Researcher: A phenylalanine lies exposed on a strand of this target, a VOC family protein from Devosia, among hydrophobic and polar neighbours. The binder is a helical miniprotein of 67 residues.

The target sequence is MKLNHANLAVVDVGATIAFFERFLGFTVLANRNDAFAVLDDGHGFVFNLMVPAKGEVVAYSRNFHLGFFVADEAAVRDKHAELTDAGVETGDVQFHKRGPTGSVGFYCMTPGGFLIEVAANL

The starting binder is SENVYEKLIKAGKRAGQSKAEIKAFAQSQLRIMQDFVEANGDDDDDEDDEAEFSEKAMERAMRAYLQ

Here is the predicted structure of the unmutated complex.
């Protein structure tokens, strides 16, 4: 059994599609009028984005995030610079004691109203 | 010209998925789209997009792939 798809109601479907395509390497397989989208991470994971149901408010818990593991600290810092240069609301690169070698990463607010984490083990 | 199910098949092949896995995944995406349409009412403005996501579009893509 593996986690192979997720389906999220998001604040701004069109902006979220563009963010995931531009910065996270997702391929847009389908986009129905910025209301429902099918994205592919290139590794067999499918990410569905949709407008909320009528009357539903999109609000994530403060700790909700999607995590992306990158190769090393240089890759973390390169992605951080790319996002900040584009004007994205991006947290500071931080080091954490996690596992035998620690980790480095940052959190970033997406247009969908949820955070992502970009991190690497040291 | 290439519909979403044809794209899903290509994505699954690149990921090394079996034909059975790709078929199950396409069927799951059809259900998700059908549930979305039902939950968001009868919006007919994009009937061509609904045809692209339709069961017929999925069956057409799978038939070509599974031959």
């Amino acid at each position: 059994m593996k986690l192979n798809h997720a389906n999220l109601a998001v604040v701004d479907v069109g902006a979220t599609i563009a963010f995931f395509e531009r910065f996270l390497g997702f391929t847009v397989l389908a986009n129905r009028n910025d209301a429902f989208a099918v994205l592919d991470d290139g590794h067999g994971f499918v990410f569905n984005l949709m407008v909320p149901a009528k009357g539903e408010v999109v609000a994530y818990s403060r700790n909700f995030h999607l995590g992306f593991f990158v190769a090393d600290e240089a890759a973390v810092r390169d992605k951080h610079a790319e996002l900040t240069d584009a004007g994205v609301e991006t947290g500071d690169v931080q080091f954490h004691k996690r596992g035998p070698t620690g980790s480095v990463g940052f959190y970033c607010m997406t247009p969908g109203g949820f955070l992502i984490e970009v991190a690497a083990n040291l | 010209s290439e519909n979403v199910y044809e794209k899903l098949i290509k994505a699954g092949k690149r990921a090394g998925q079996s034909k059975a896995e790709i078929k199950a995944f396409a069927q799951s995406q059809l259900r998700i789209m059908q549930d979305f349409v039902e939950a968001n009412g009868d919006d007919d403005d994009d009937e061509d997009d609904e045809a692209e996501f339709s069961e017929k579009a999925m069956e057409r893509a799978m038939r070509a792939y599974l031959q």

How do they meet?

Modeller: The complexes are all computer models, so every binding outcome is a prediction, not a measurement. That phenylalanine is the target's Phe36, and the binder's second helix covers it with Ile32, Met33 and its own Phe36. The first helix rests against target Leu29, and the third against target Ala30 and Arg32.

Researcher: The starting binder is our working design, the one each mutation is compared with. Round one is I9V, in the first helix, where Ile9 makes no lasting contact with the target.

Modeller: The two are level in silico. Valine also stays clear of the target, so losing a methylene here probably costs little. Ile9 stays.

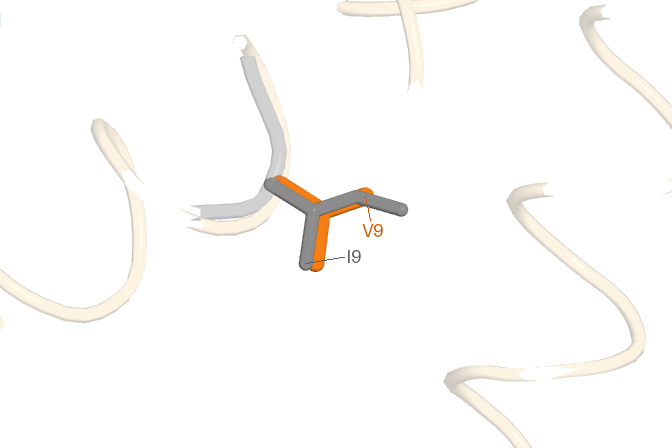
I9V, with no target residue near enough to draw; in these close-ups the old side chain is gray, the new one orange and target residues blue. Each close-up shows one of several predicted models, with close polar atoms joined by dashes; some don't hold up in repeat predictions, and the text doesn't count them.

Researcher: Next door, binder Leu8 leans on target Leu29. What does L8Y do?

Modeller: It underperforms in silico by a wide margin. Tyr8 touches target Leu29 and Val38, while binder Val4 loses Val38. The long, rigid ring may fit this aliphatic patch poorly and displace its neighbour.

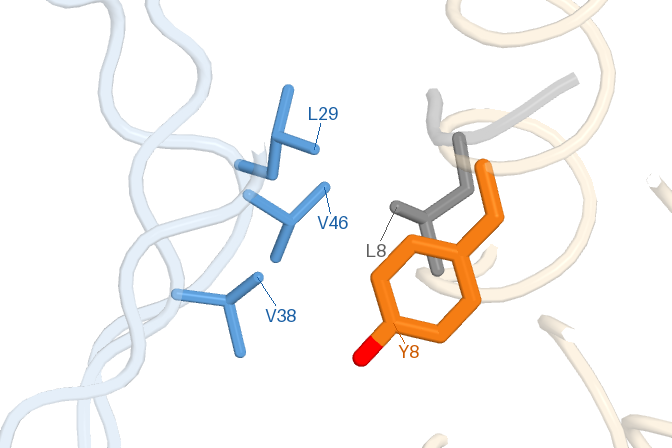
L8Y with target Leu29, Val38 and Val46.

Researcher: In the second helix, Ser28 just grazes target His5. What about S28P?

Modeller: This variant underperforms in silico. Pro28 has no persistent contact, and binder Phe53 loses target Ala30, although Ala11 and Ala15 reach target Asp40 and His43. Proline cannot donate a backbone hydrogen bond, so it may distort the main binding helix.

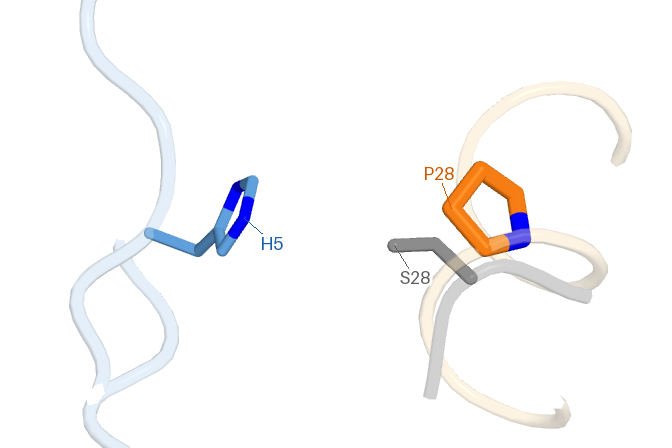
S28P beside target His5.

Researcher: Asp46 sits in a binder loop, off the interface. And D46E?

Modeller: There is no real change in silico. Glutamate keeps the charge and likewise finds no partner, so the working design stands.

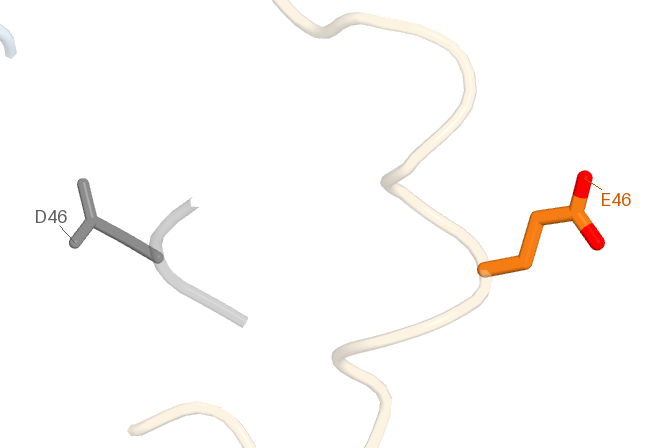
D46E, with the old binder overlaid on the new pose and no target residue close enough to show.

Researcher: Phe25, in the second helix, lies against target Asn4, His5 and Val46. How does F25Y fare?

Modeller: It ties in silico and is not kept. Tyr25 retains Asn4 and Val46, loses His5, and hydrogen-bonds to the backbone of target Asn4 and Gly44. Binder Ala15 and Gln17 also pick up target His43 and Gly44. The new bonds may only repay the cost of taking a hydroxyl out of water.

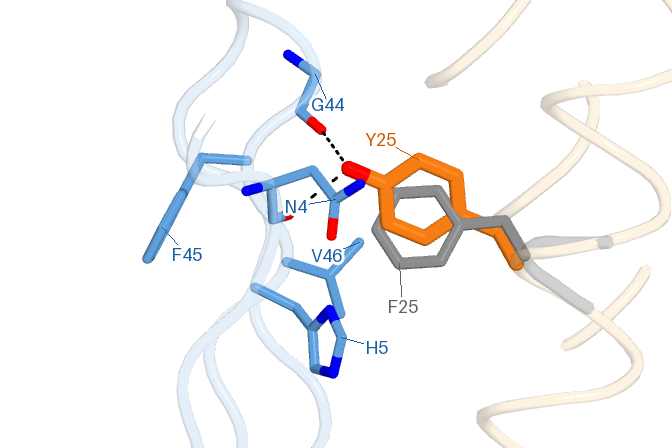
F25Y with target Asn4, His5, Gly44, Phe45 and Val46.

Researcher: The next round is A51E, at a third-helix position that does not engage the target.

Modeller: The result in silico is about the same. Glu51 makes no contact either, and a new one between binder Ile32 and target Asn48 brings no clear benefit. Ala51 remains.

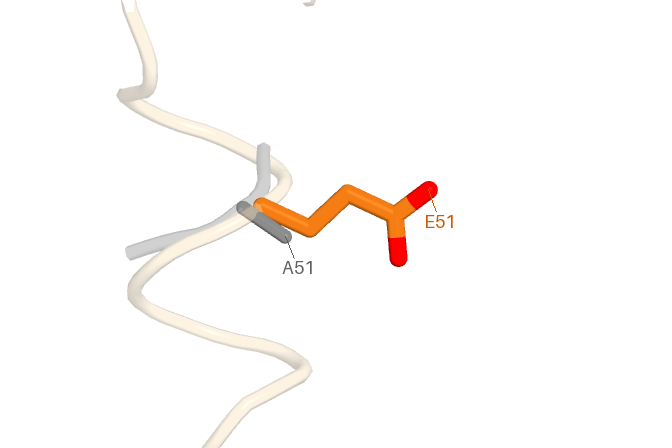
A51E, with no target residue within drawing range.

Researcher: At the end of the second helix, Asn40 brushes the target loop of Val51, Pro52 and Ala53. What happens with N40V?

Modeller: It neither outperforms nor underperforms in silico. The short, nonpolar valine has no hold on the loop, which suggests that asparagine contributes little. The mutation is left out.

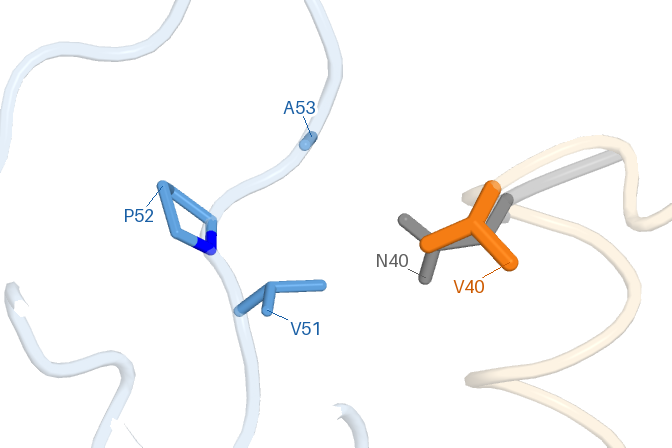
N40V near target Val51, Pro52 and Ala53.

Researcher: L8D changes the binder leucine that meets target Leu29. How does it compare?

Modeller: It underperforms severely in silico. The variant has no reliable binding pose, so I cannot describe its contacts. Burying a carboxylate against hydrophobic side chains is costly, and that is a plausible cause.

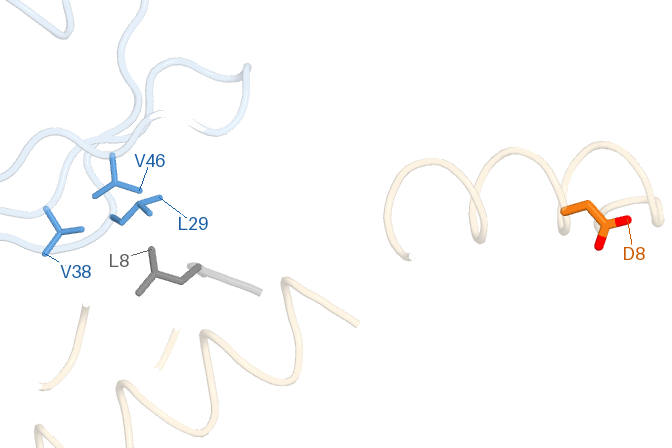
L8D, with the variant overlaid on the earlier design's pose beside target Leu29, Val38 and Val46.

Researcher: And L8R, at that same contact with Leu29?

Modeller: Arginine underperforms in silico too. It touches target Leu29 and Val46 and hydrogen-bonds to the backbone of Gly44. Binder Ala15 and Gln29 gain target His43 and Val38, but Phe25 loses target Asn4. Taken together, these substitutions suggest a space suited to a compact, nonpolar side chain.

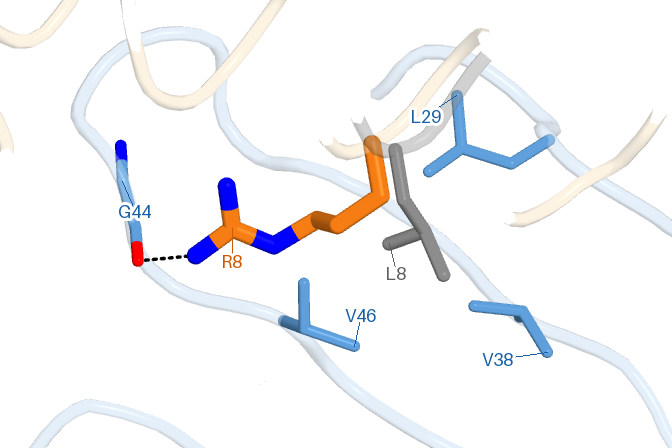
L8R with target Leu29, Val38, Gly44 and Val46.

Researcher: A helical turn along, binder Ala11 makes glancing contact with target Asp40. What of A11D?

Modeller: In silico, it underperforms the working design. Asp11 presses against Asp40, bringing negative charges together, and their repulsion is the likely penalty.

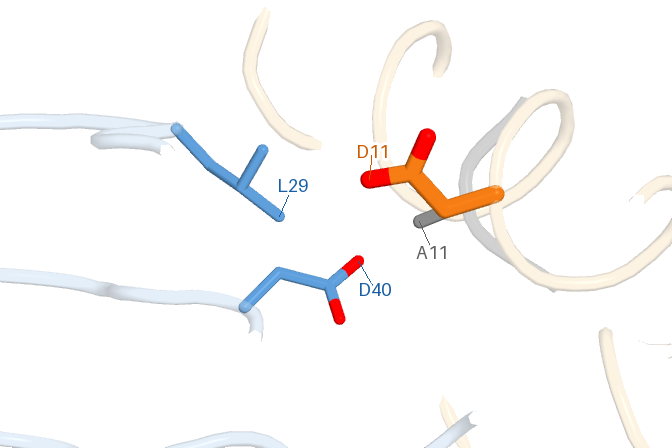
A11D with target Leu29 and Asp40.

Researcher: Asp49, in the third helix, rests against target Arg32. Does D49N matter?

Modeller: Not appreciably, as the designs match in silico. Asn49 still lies against Arg32, so the charge seems dispensable here. Asp49 is retained.

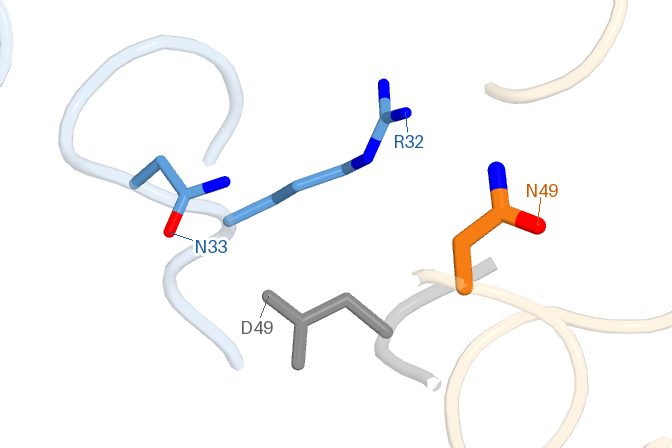
D49N with target Arg32 and Asn33.

Researcher: Met33, in the second helix, spans target Arg32 and Phe36. How about M33L?

Modeller: Leucine underperforms methionine in silico. It keeps target Phe36 but loses Arg32. Binder Phe36 also loses target Val51 and Phe53 loses Ala30, though Leu8 gains Val46. A branched side chain with less reach probably cannot bridge the same gap.

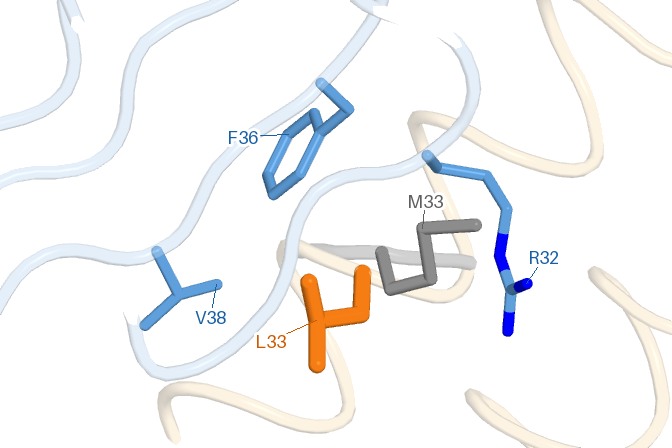
M33L with target Arg32, Phe36 and Val38.

Researcher: Now N40H, replacing the binder asparagine that skims target Val51, Pro52 and Ala53.

Modeller: This one outperforms the working design in silico and takes its place. His40 hydrogen-bonds to the backbone of those loop residues and sits against Pro52 and Ala53. Its ring combines polar nitrogens with a flat surface, which may explain a grip that neither asparagine nor valine achieves.

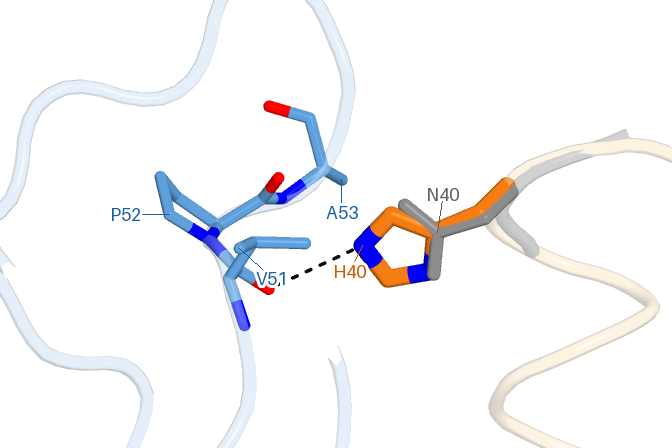
N40H with target Val51, Pro52 and Ala53.

Researcher: With His40 in place, binder Leu8 still contacts target Leu29. What does L8R do in this round?

Modeller: It underperforms in silico, this time heavily. Arg8 again meets target Leu29, Val46 and Gly44, with the same gains at binder Ala15 and Gln29, and now forms a salt bridge to target Asp40. But binder Arg14 loses its own bridge to Asp40, and Phe25 loses target His5. The charge pair is merely exchanged, while the large side chain seems to disturb the packing nearby.

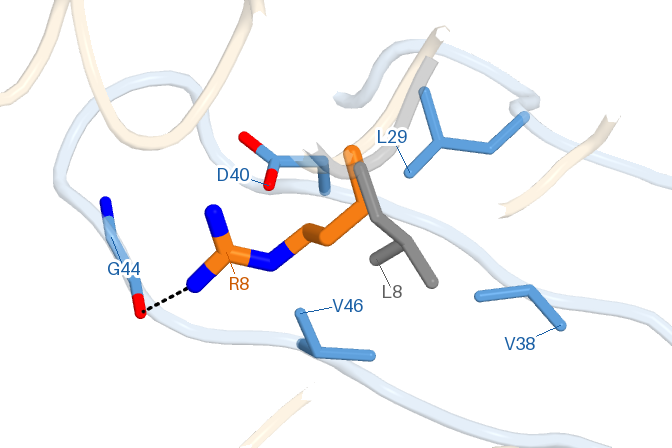
L8R with target Leu29, Val38, Asp40, Gly44 and Val46.

Researcher: What about R14H, at the first-helix arginine that pairs with target Asp40?

Modeller: It comes out even in silico, and Arg14 stays. His14 gives up the salt bridge and only grazes target Gly42. Binder His40 gains contact with target Val51, and Phe53 loses target Phe36. The bridge appears to be worth little, as is common where water competes for the charges.

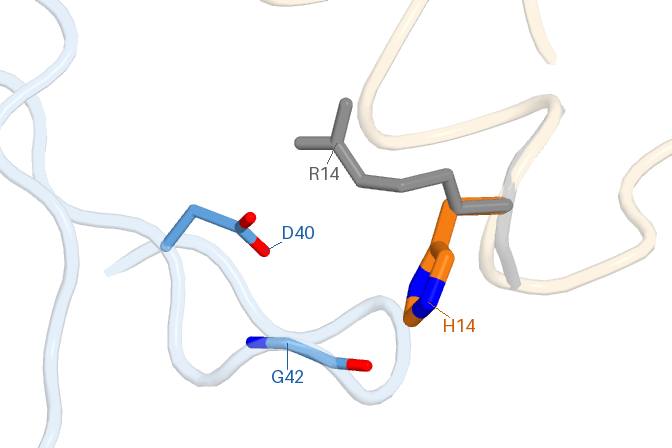
R14H with target Asp40 and Gly42.

Researcher: Binder Asp49 now touches target Arg32 and hydrogen-bonds to Asn33. How does D49E do?

Modeller: It holds level in silico and is not adopted. Glu49 forms a salt bridge with Arg32 and keeps the bond to Asn33. Given the asparagine result, this position seems to accept various polar side chains.

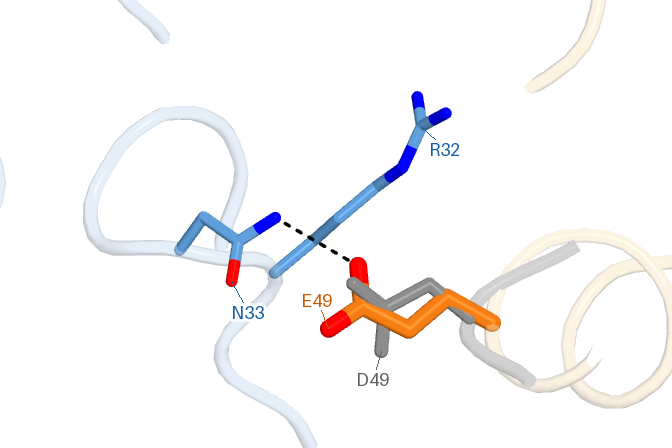
D49E with target Arg32 and Asn33.

Researcher: Next is F25M, where the binder's ring covers target Asn4, His5 and Val46.

Modeller: Methionine outperforms phenylalanine in silico, so it joins His40 in the working design. Met25 keeps the same partners. Binder Leu8, Ala11 and Ala15 gain target Val46, Asp40 and His43 respectively, while Phe53 loses target Phe36. A flexible chain may let the first helix settle better than either aromatic ring does, though similar gains appear in variants that do not improve.

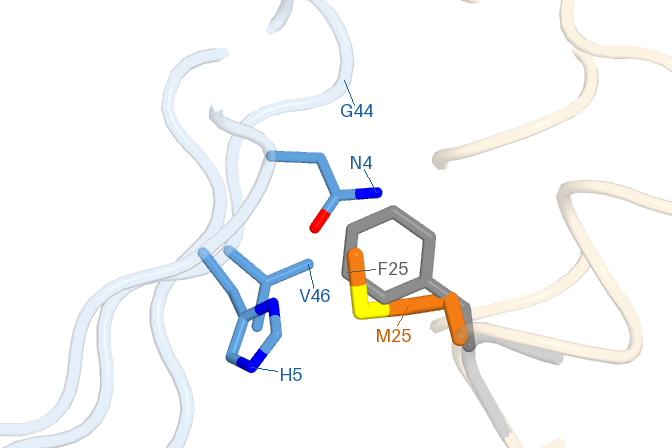
F25M with target Asn4, His5, Gly44 and Val46.

Researcher: Lys13, in the first helix, has no regular partner on the target. What comes of K13R?

Modeller: The comparison is a draw in silico, and lysine stays. Arg13 has no partner either. Binder Ile32 gains target Asn48 and Asp49 loses a salt bridge to target Arg32, without evident net effect.

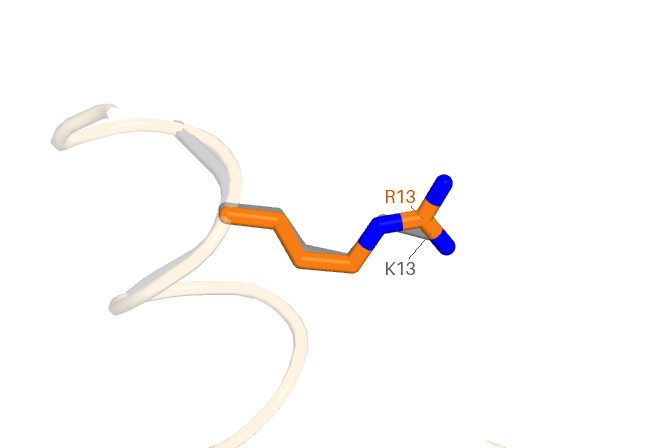
K13R, with no target residue near enough to appear.

Researcher: And S28T, at the binder serine that lightly meets target His5?

Modeller: It performs comparably in silico and is not carried forward. Thr28 makes fuller contact with His5, and the same shifts appear at binder Ile32 and Asp49. The added methyl seems to fit without adding much, and unlike proline, threonine keeps its backbone hydrogen bond donor.

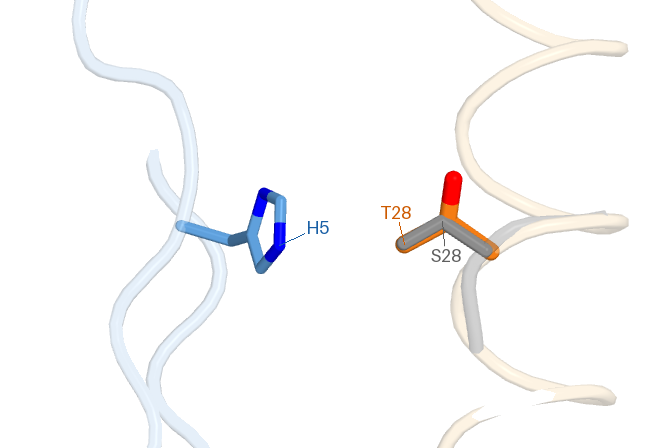
S28T beside target His5.

Researcher: Which design is best overall?

Modeller: The one carrying F25M/N40H. It far outperforms the starting binder in silico, and its interface is predicted with confidence.

Its sequence is SENVYEKLIKAGKRAGQSKAEIKAMAQSQLRIMQDFVEAHGDDDDDEDDEAEFSEKAMERAMRAYLQ

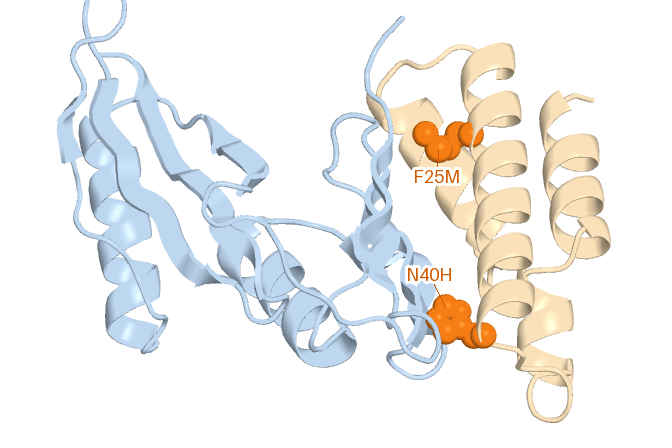
The final complex, with the target pale blue, the binder pale orange and the side chains that differ from the start as orange spheres.

Researcher: So what does this target want from a binder?

Modeller: The predictions favor a hydrophobic contact surface with well-fitted polar edges. On the first helix, Val4, Lys7 and Leu8 gather around target Leu29, with leucine preferred at position 8. On the second, flexible methionines suit position 25, against target Asn4, His5 and Val46, and position 33, across target Arg32 and Phe36. Histidine at position 40 suits the backbone of the target loop from Val51 to Ala53.

Binder Ile32 and Phe36 also cover target Phe36, Gln29 hydrogen-bonds to target Asn48, and Phe53 lies against target Ala30 and Arg32. These positions are never varied, so their ideal side chains remain open.

The predictions disfavor an aromatic or charged residue at binder position 8, an acid at 11 facing target Asp40, proline at 28 and leucine at 33. Changes away from the interface, or to the charge pairs at positions 14 and 49, make little predicted difference. Here the models favor a side chain that fits its space over one that simply adds a hydrogen bond or salt bridge.